# Mutating a minibinder against the AT4G23670 protein

The target is the AT4G23670 protein from Brassicaceae.

Target sequence: MATSGTYVTEVPLKGSAEKHYKSWKSENHVFADAIGHHIQNVVVHEGEHDSHGSIRSWDYTYDGKKEMFKEKREIDDENKTLTKRGLDGHVMEHLKVFDIIYEFIPKSEDSCVCKITMIWEKRNDDFPEPSGYMKFVKQMVVDIEGHVNKA

Starting minibinder: MYDVEVHFRRDEEGRPVIVVEVFDDRGRLVKEEVYRFRRPVSPEERREALRRLRRLIEEYLSGSVDRMIEAIDAWLRRN

Structure prediction before any mutation:
């Protein structure tokens, strides 16, 4: 049974890479309104809300349960890539590494792909792999697509 | 429409493992292939794995699979 690993998937999206990247980088404050059944709150603790090195926490519902995740944000505007480096939260009770990378890759002027990379390491071999969180994140990307395309 | 996930792992002995899982539009697992490698991964093993993985992923994804193959290649080169 693996104690660490990386998951990679791609989610095809309607809407430009630029619009999707802007939403995920700069517009987290509207996520609770857009997908409130998944995301209840986002709080920026350090730095600017759209800046590299900022720290924020997410209150969300996972598998019917309320959880919190705190992350340090890395921003790469050139590659439209946003990274969440896990610092704390319910998922970190079982994982000592939990990082999520979103890259928005143009396909056309009105379509893109979100490449999602999830890097994880268990604190203990007995804990389950976090594959359910990949499904959760993929669903978030699909749900935010609806919001992005209405703008 | 199919959803393809690539998993990069190491087994208990530190050997590289790649798992490809394919899910249908209802979230059901319809295909799983496991690729196990010796350490270090030889160029011959890498080329054969890339060929097989490209064929597999192309069967299920309608768009380009180049980025997934590049990620697999990079990971195998590090192992």
């Amino acid at each position: 049974m693996a104690t660490s690993g990386t998951y990679v998937t791609e989610v095809p999206l309607k809407g430009s890479a630029e619009k999707h990247y802007k939403s995920w980088k700069s517009e987290n404050h509207v996520f609770a309104d857009a997908i409130g059944h998944h995301i209840q709150n986002v709080v920026v603790h350090e730095g600017e809300h759209d800046s590299h090195g900022s720290i924020r926490s997410w209150d969300y519902t996972y598998d019917g349960k309320k959880e919190m995740f705190k992350e340090k944000r890395e921003i790469d505007d050139e590659n439209k890539t946003l990274t969440k480096r896990g610092l704390d939260g319910h998922v970190m009770e079982h994982l000592k590494v939990f990082d999520i990378i979103y890259e928005f890759i143009p396909k056309s002027e009105d379509s893109c792909v979100c490449k999602i990379t999830m890097i994880w390491e268990k604190r203990n071999d007995d804990f389950p792999e976090p594959s359910g969180y990949m499904k959760f994140v993929k669903q978030m990307v699909v749900d935010i697509e609806g919001h992005v395309n209405k703008a | 429409m199919y959803d393809v996930e690539v998993h990069f792992r190491r087994d208990e002995e530190g050997r590289p493992v790649i798992v490809v899982e394919v899910f249908d539009d209802r979230g059901r697992l319809v295909k799983e292939e496991v690729y196990r490698f010796r350490r270090p991964v030889s160029p011959e093993e890498r080329r054969e794995a890339l060929r097989r993985l490209r064929r597999l992923i192309e069967e299920y994804l309608s768009g380009s699979v180049d980025r997934m193959i590049e990620a697999i290649d990079a990971w195998l080169r590090r192992n």

All the structures and binding effects described here come from a prediction model, and none from a laboratory test.

## 1. Mutant V6Y

Q: Is the binder mutation V6Y predicted to help or hurt the interaction?

A: Hurt, compared with the starting design, which remains the parent (the best design so far). In the binder's first strand, V6 makes a backbone hydrogen bond with target V8. With tyrosine, no reliable complex emerges, so the ring may be too bulky here.

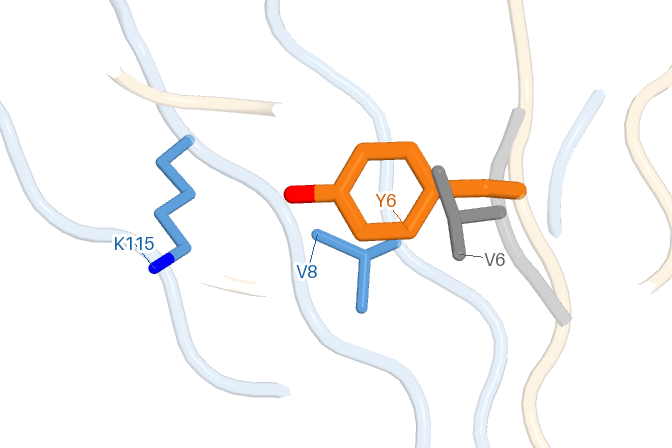
V6Y is shown near target V8 and K115, with the old side chain gray, the new one orange and target residues blue. Throughout, dashed lines are the polar contacts of just the one model drawn; the text goes by what most predictions agree on, which may be fewer bonds.

## 2. Mutant H7N, S64K

Q: Should I expect H7N with S64K to leave binding intact, or change it?

A: Expect a large change for the worse. Binder H7 rests against target Y7, while the binder's loop residue S64 has no lasting target contact. The mutant cannot be placed confidently, and either mutation could be responsible.

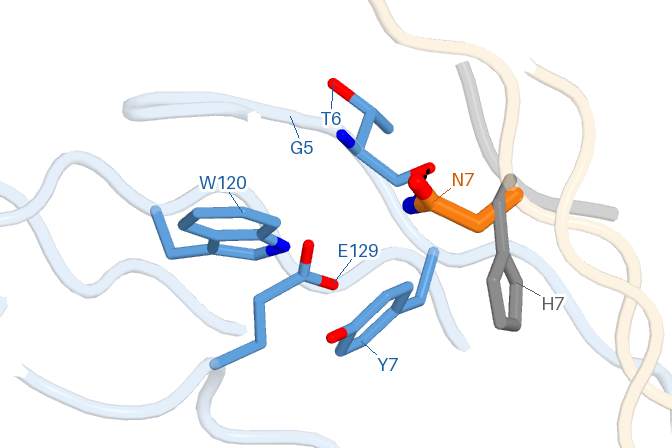
H7N is shown with target G5, T6, Y7, W120 and E129.

## 3. Mutant R67E

Q: Does R67E look like a gain or a loss for predicted binding?

A: Seemingly a wash, so the parent stays. In the binder's second helix, R67 forms a salt bridge with target E10 and leans on target I105. Glutamate keeps the I105 contact and faces E10's like charge, but bridges to target K107, while binder M68 gains a backbone hydrogen bond to E10. These changes plausibly cancel.

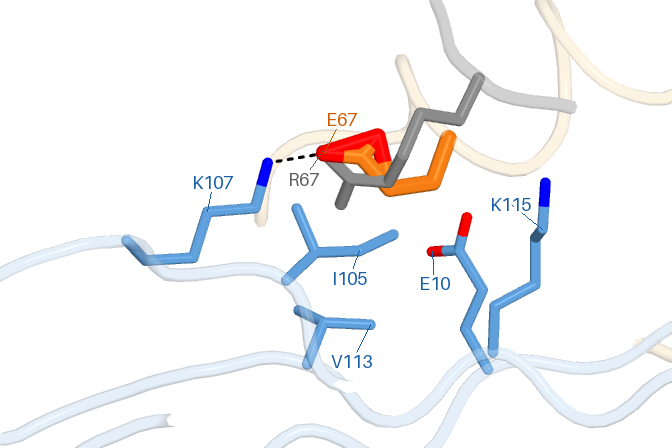
R67E is shown with target E10, I105, K107, V113 and K115.

## 4. Mutant V4H, E12L

Q: What happens to predicted binding with V4H and E12L?

A: It likely goes down. Binder V4 makes a backbone hydrogen bond to target T9, and the binder's loop residue E12 only grazes target M1. The mutant has no dependable bound structure, so the two effects cannot be separated.

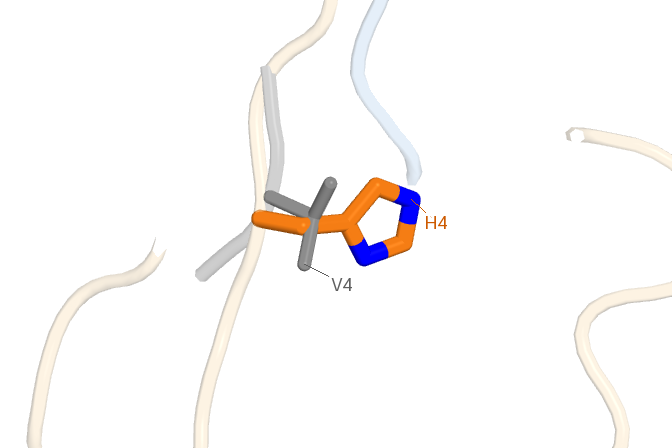
V4H is shown with no target residue close enough to draw.

## 5. Mutant H7V, R67E

Q: Is H7V with R67E predicted to strengthen or weaken binding?

A: Predicted to weaken it, leaving the binder's placement uncertain. Since R67E alone is about neutral, suspicion falls on H7V, at least in this pairing. Valine may be a poor substitute for the flat histidine ring against target Y7.

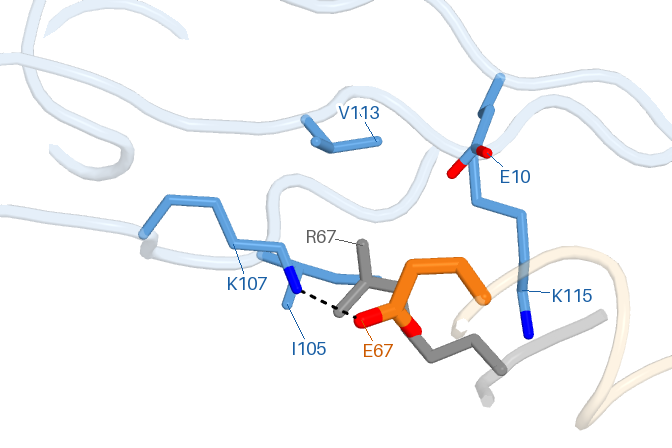
R67E appears among target E10, I105, K107, V113 and K115.

## 6. Mutant S64Y

Q: Would S64Y help or hurt the modelled interaction?

A: Hurt, badly. Binder S64 has no steady partner on the target, yet with tyrosine no convincing complex forms. Lost contacts at this position cannot explain that; perhaps the loop only has room for a small side chain.

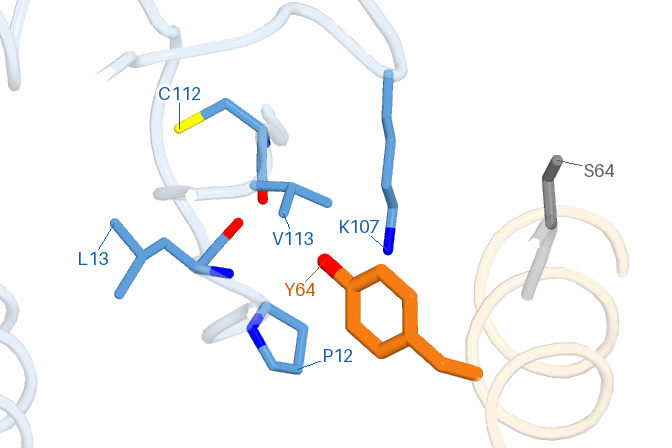
S64Y is laid onto the parent's pose, with target P12, L13, K107, C112 and V113.

## 7. Mutant R67H

Q: Should I expect R67H to preserve binding, or change it?

A: Expect a change for the worse. Histidine still meets target I105 but loses both the packing and the salt bridge with target E10. Being shorter and mostly uncharged, it apparently offers nothing in exchange.

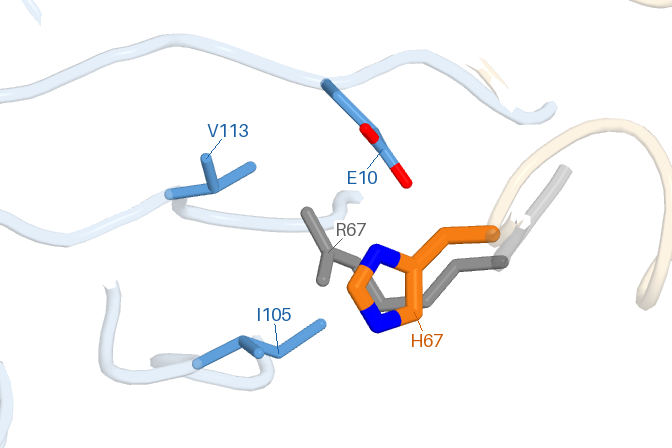
R67H is shown with target E10, I105 and V113.

## 8. Mutant R9E

Q: Would you call R9E a gain or a loss for predicted binding?

A: Seemingly a large gain, and this mutant becomes the parent. Both side chains sit against target A2 from the binder's first strand. Arginine forms a salt bridge with target E129, whereas glutamate puts a like charge beside it. That would normally be unfavorable, so the contacts do not explain the gain.

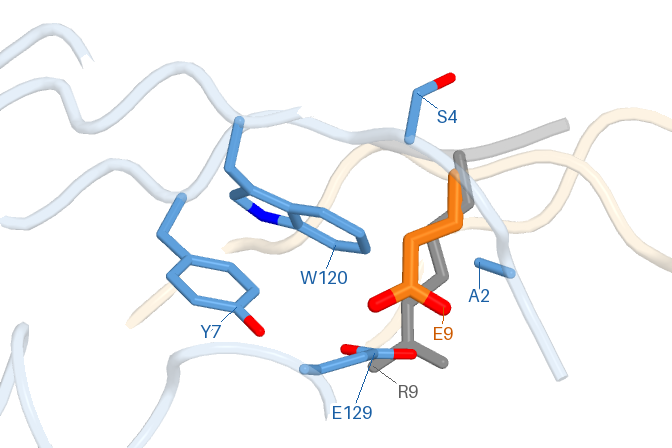
R9E is shown with target A2, S4, Y7, W120 and E129.

## 9. Mutant V4S

Q: What happens to computed binding with V4S?

A: It likely drops. Serine keeps the backbone hydrogen bond to target T9, but the binder shifts and its D3 loses a hydrogen bond to that same threonine. Valine's branched side chain favors strands, so it may hold this segment in shape better than serine does.

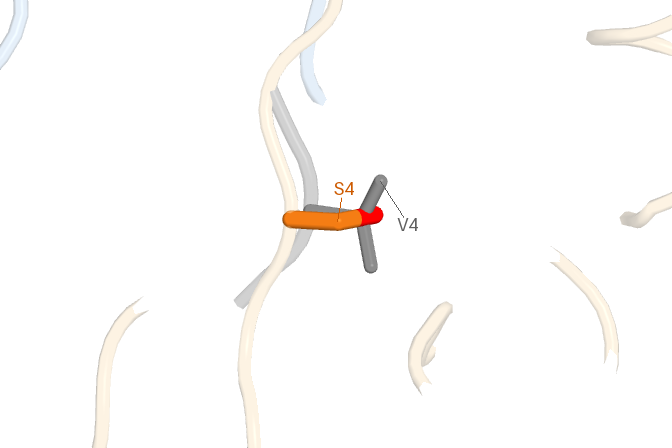
V4S is shown without target residues, as none is close enough.

## 10. Mutant M68F

Q: Is M68F predicted to strengthen or weaken binding?

A: Predicted to strengthen it, so M68F joins R9E in the parent. From the binder's second helix, methionine touches target T9, while phenylalanine spreads across target V8, T9 and E10. The broad, rigid ring probably covers this strand more fully. Binder E12 also settles against target M1.

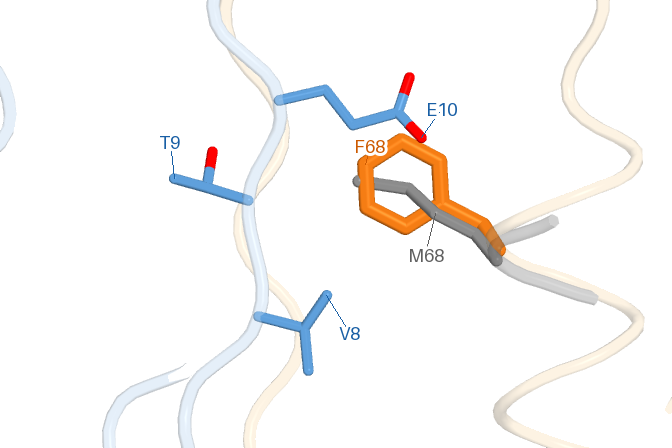
M68F is shown with target V8, T9 and E10.

## 11. Mutant E12T

Q: Would E12T help or hurt predicted binding?

A: Neither, really, and the parent stays. Binder E12 lies against target M1 and hydrogen bonds to its backbone. Threonine only brushes target M1, T3 and D125, which suggests that the glutamate's contacts contribute little.

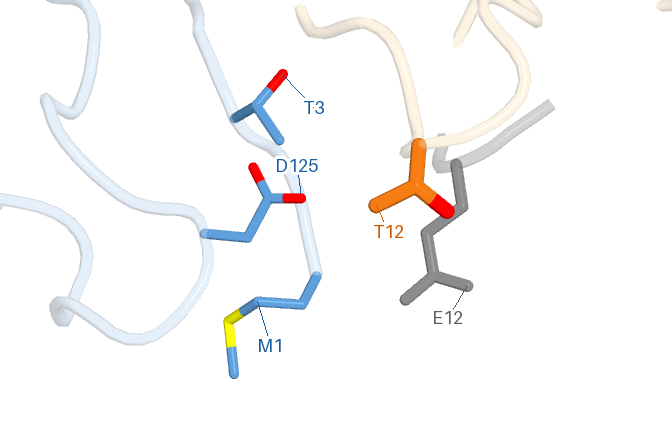
E12T is shown with target M1, T3 and D125.

## 12. Mutant E9R

Q: Should I expect the reversal E9R to leave binding intact, or change it?

A: Expect it to worsen. Arginine keeps the contact with target A2 and restores the salt bridge with target E129, but lacks the contact that glutamate makes with target W120 in this parent. That loss might matter, though the cause is unclear.

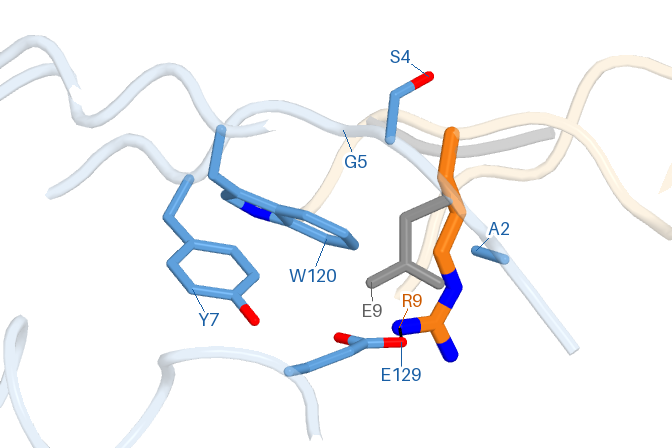
E9R is shown with target A2, S4, G5, Y7, W120 and E129.

## 13. Mutant E12P

Q: Is E12P a gain or a loss for modelled binding?

A: Seemingly neither, so it is not kept. Proline gives up the hydrogen bond to target M1 and only skims that residue. The binder's loop appears to tolerate even a restricted backbone here.

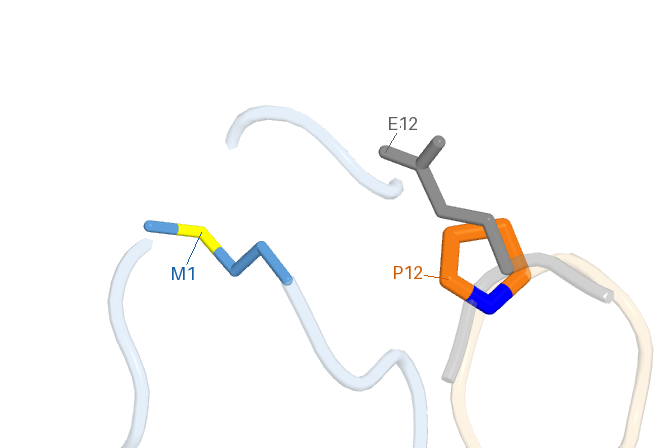
E12P is shown with target M1.

## 14. Mutant E12N

Q: What happens to predicted binding with E12N?

A: It likely stays put, as does the parent. Asparagine also trades the hydrogen bond and packing with target M1 for a faint touch. With threonine and proline faring alike, this side chain seems to matter little.

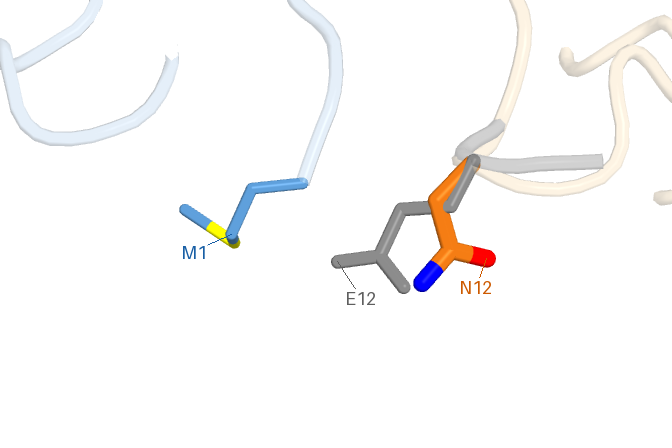
E12N is shown with target M1.

## 15. Mutant V4W

Q: Is V4W predicted to strengthen or weaken binding?

A: Predicted to weaken it greatly. Tryptophan keeps the backbone hydrogen bond to target T9 and adds packing against target V8, T9 and E10. However, binder F68 loses target V8, binder D3 loses its hydrogen bond to T9, and binder E12 loses its packing against target M1. The bulky ring may compete with F68 for the same surface.

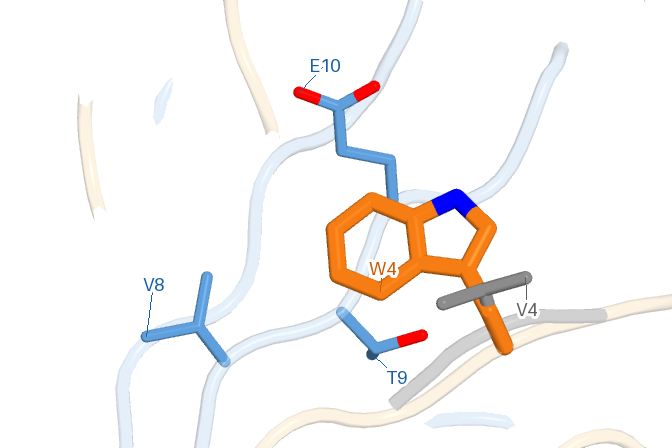
V4W is shown with target V8, T9 and E10.

## 16. Mutant R67Y

Q: Would R67Y help or hurt the predicted interaction?

A: Hurt, by a lot. Tyrosine still lies against target E10 and I105 but cannot form the salt bridge, a likely cause of the drop. Binder F23 gains a contact with target K135, while binder D3 loses its hydrogen bond to target T9 and binder E12 its packing against target M1.

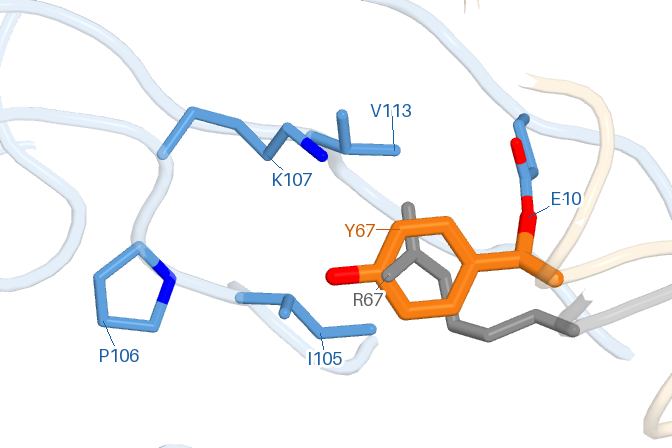
R67Y is shown with target E10, I105, P106, K107 and V113.

## 17. Mutant R67L

Q: Should I expect R67L to leave binding as it is, or change it?

A: Expect a change for the worse. Leucine touches target E10, I105 and now V113, and binder E5 gains a salt bridge with target K135. Yet the bridge to E10 disappears, along with the same binder D3 and E12 contacts as in R67Y. Extra hydrophobic contact apparently cannot replace a charge pair here.

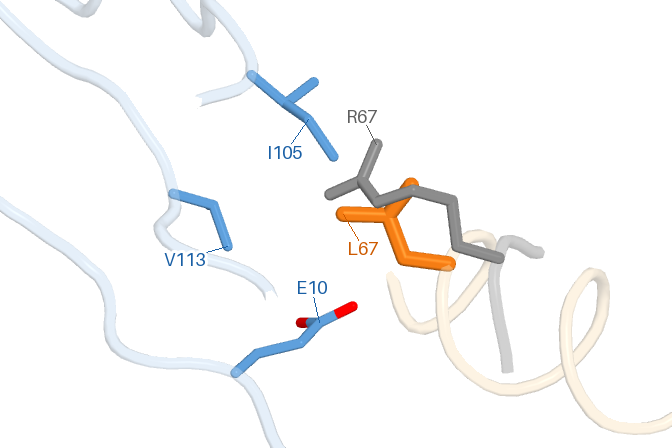
R67L is shown with target E10, I105 and V113.

## 18. Mutant F8L, R10T

Q: Are F8L and R10T together a gain or a loss for predicted binding?

A: Seemingly a gain, and both enter the parent. Binder L8 keeps the backbone hydrogen bond with target T6 but loses phenylalanine's packing against target T6 and V8. Where binder R10 hardly reaches target A2, T3 and S4, T10 pairs backbone to backbone with T3 and S4. Binder E12 gains a backbone bond with target M1 and packing against T3, though it nears the like charge of target D125. Longer strand pairing may explain the gain, but neither mutation is tested alone.

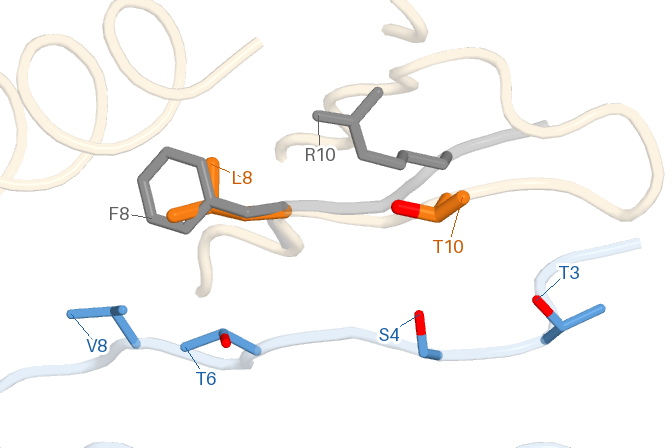
F8L and R10T are shown with target T3, S4, T6 and V8.

## 19. Mutant E9R

Q: In this parent, is E9R predicted to strengthen or weaken binding?

A: Predicted to weaken it sharply, so glutamate stays. Arginine again touches target A2 and bridges to target E129, but binder T10 loses its backbone hydrogen bonds with target T3 and S4. Disrupted pairing may add to the penalty here, though it cannot explain why arginine also fares worse before T10 is present.

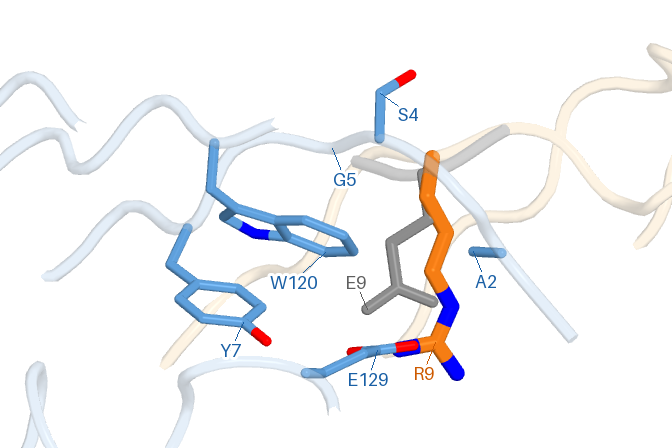
E9R appears among target A2, S4, G5, Y7, W120 and E129.

## What this target wants from a binder

The best design carries F8L, R9E, R10T and M68F. It is predicted to bind far better than the start, with a confidently modelled interface.

Best design: MYDVEVHLETDEEGRPVIVVEVFDDRGRLVKEEVYRFRRPVSPEERREALRRLRRLIEEYLSGSVDRFIEAIDAWLRRN

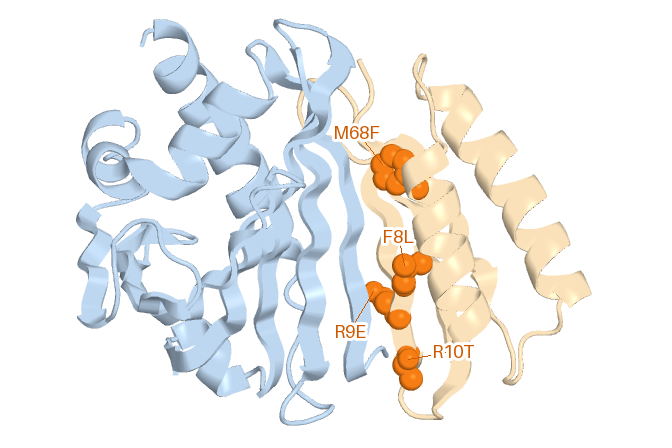
The whole final complex is shown with the target pale blue, the binder pale orange and side chains that differ from the start as orange spheres.

The predictions favor a binder strand paired along the target's N-terminal stretch, with backbone hydrogen bonds from binder V4, V6, L8 and T10, continuing to E12 in the loop. Valine is preferred at positions 4 and 6, and histidine seems worth keeping at 7, against target Y7. Position 9 favors glutamate over arginine, despite nearby target E129. Binder D3 and E5 form salt bridges with target K138, and binder F23 touches target K135, though no mutant tests these positions.

On the binder's helix, the predictions favor phenylalanine at 68, covering target V8 to E10, and a charged side chain at 67 that finds a partner: arginine with target E10, or, about equally in the starting design, glutamate with target K107. Position 12 accepts varied side chains, at least before F8L and R10T.

The predictions argue against large aromatic rings at binder positions 4, 6 and 64, serine at 4, arginine at 9, and uncharged replacements at 67. They also counsel against trusting an added contact on its own, since it can come at the cost of others along the interface.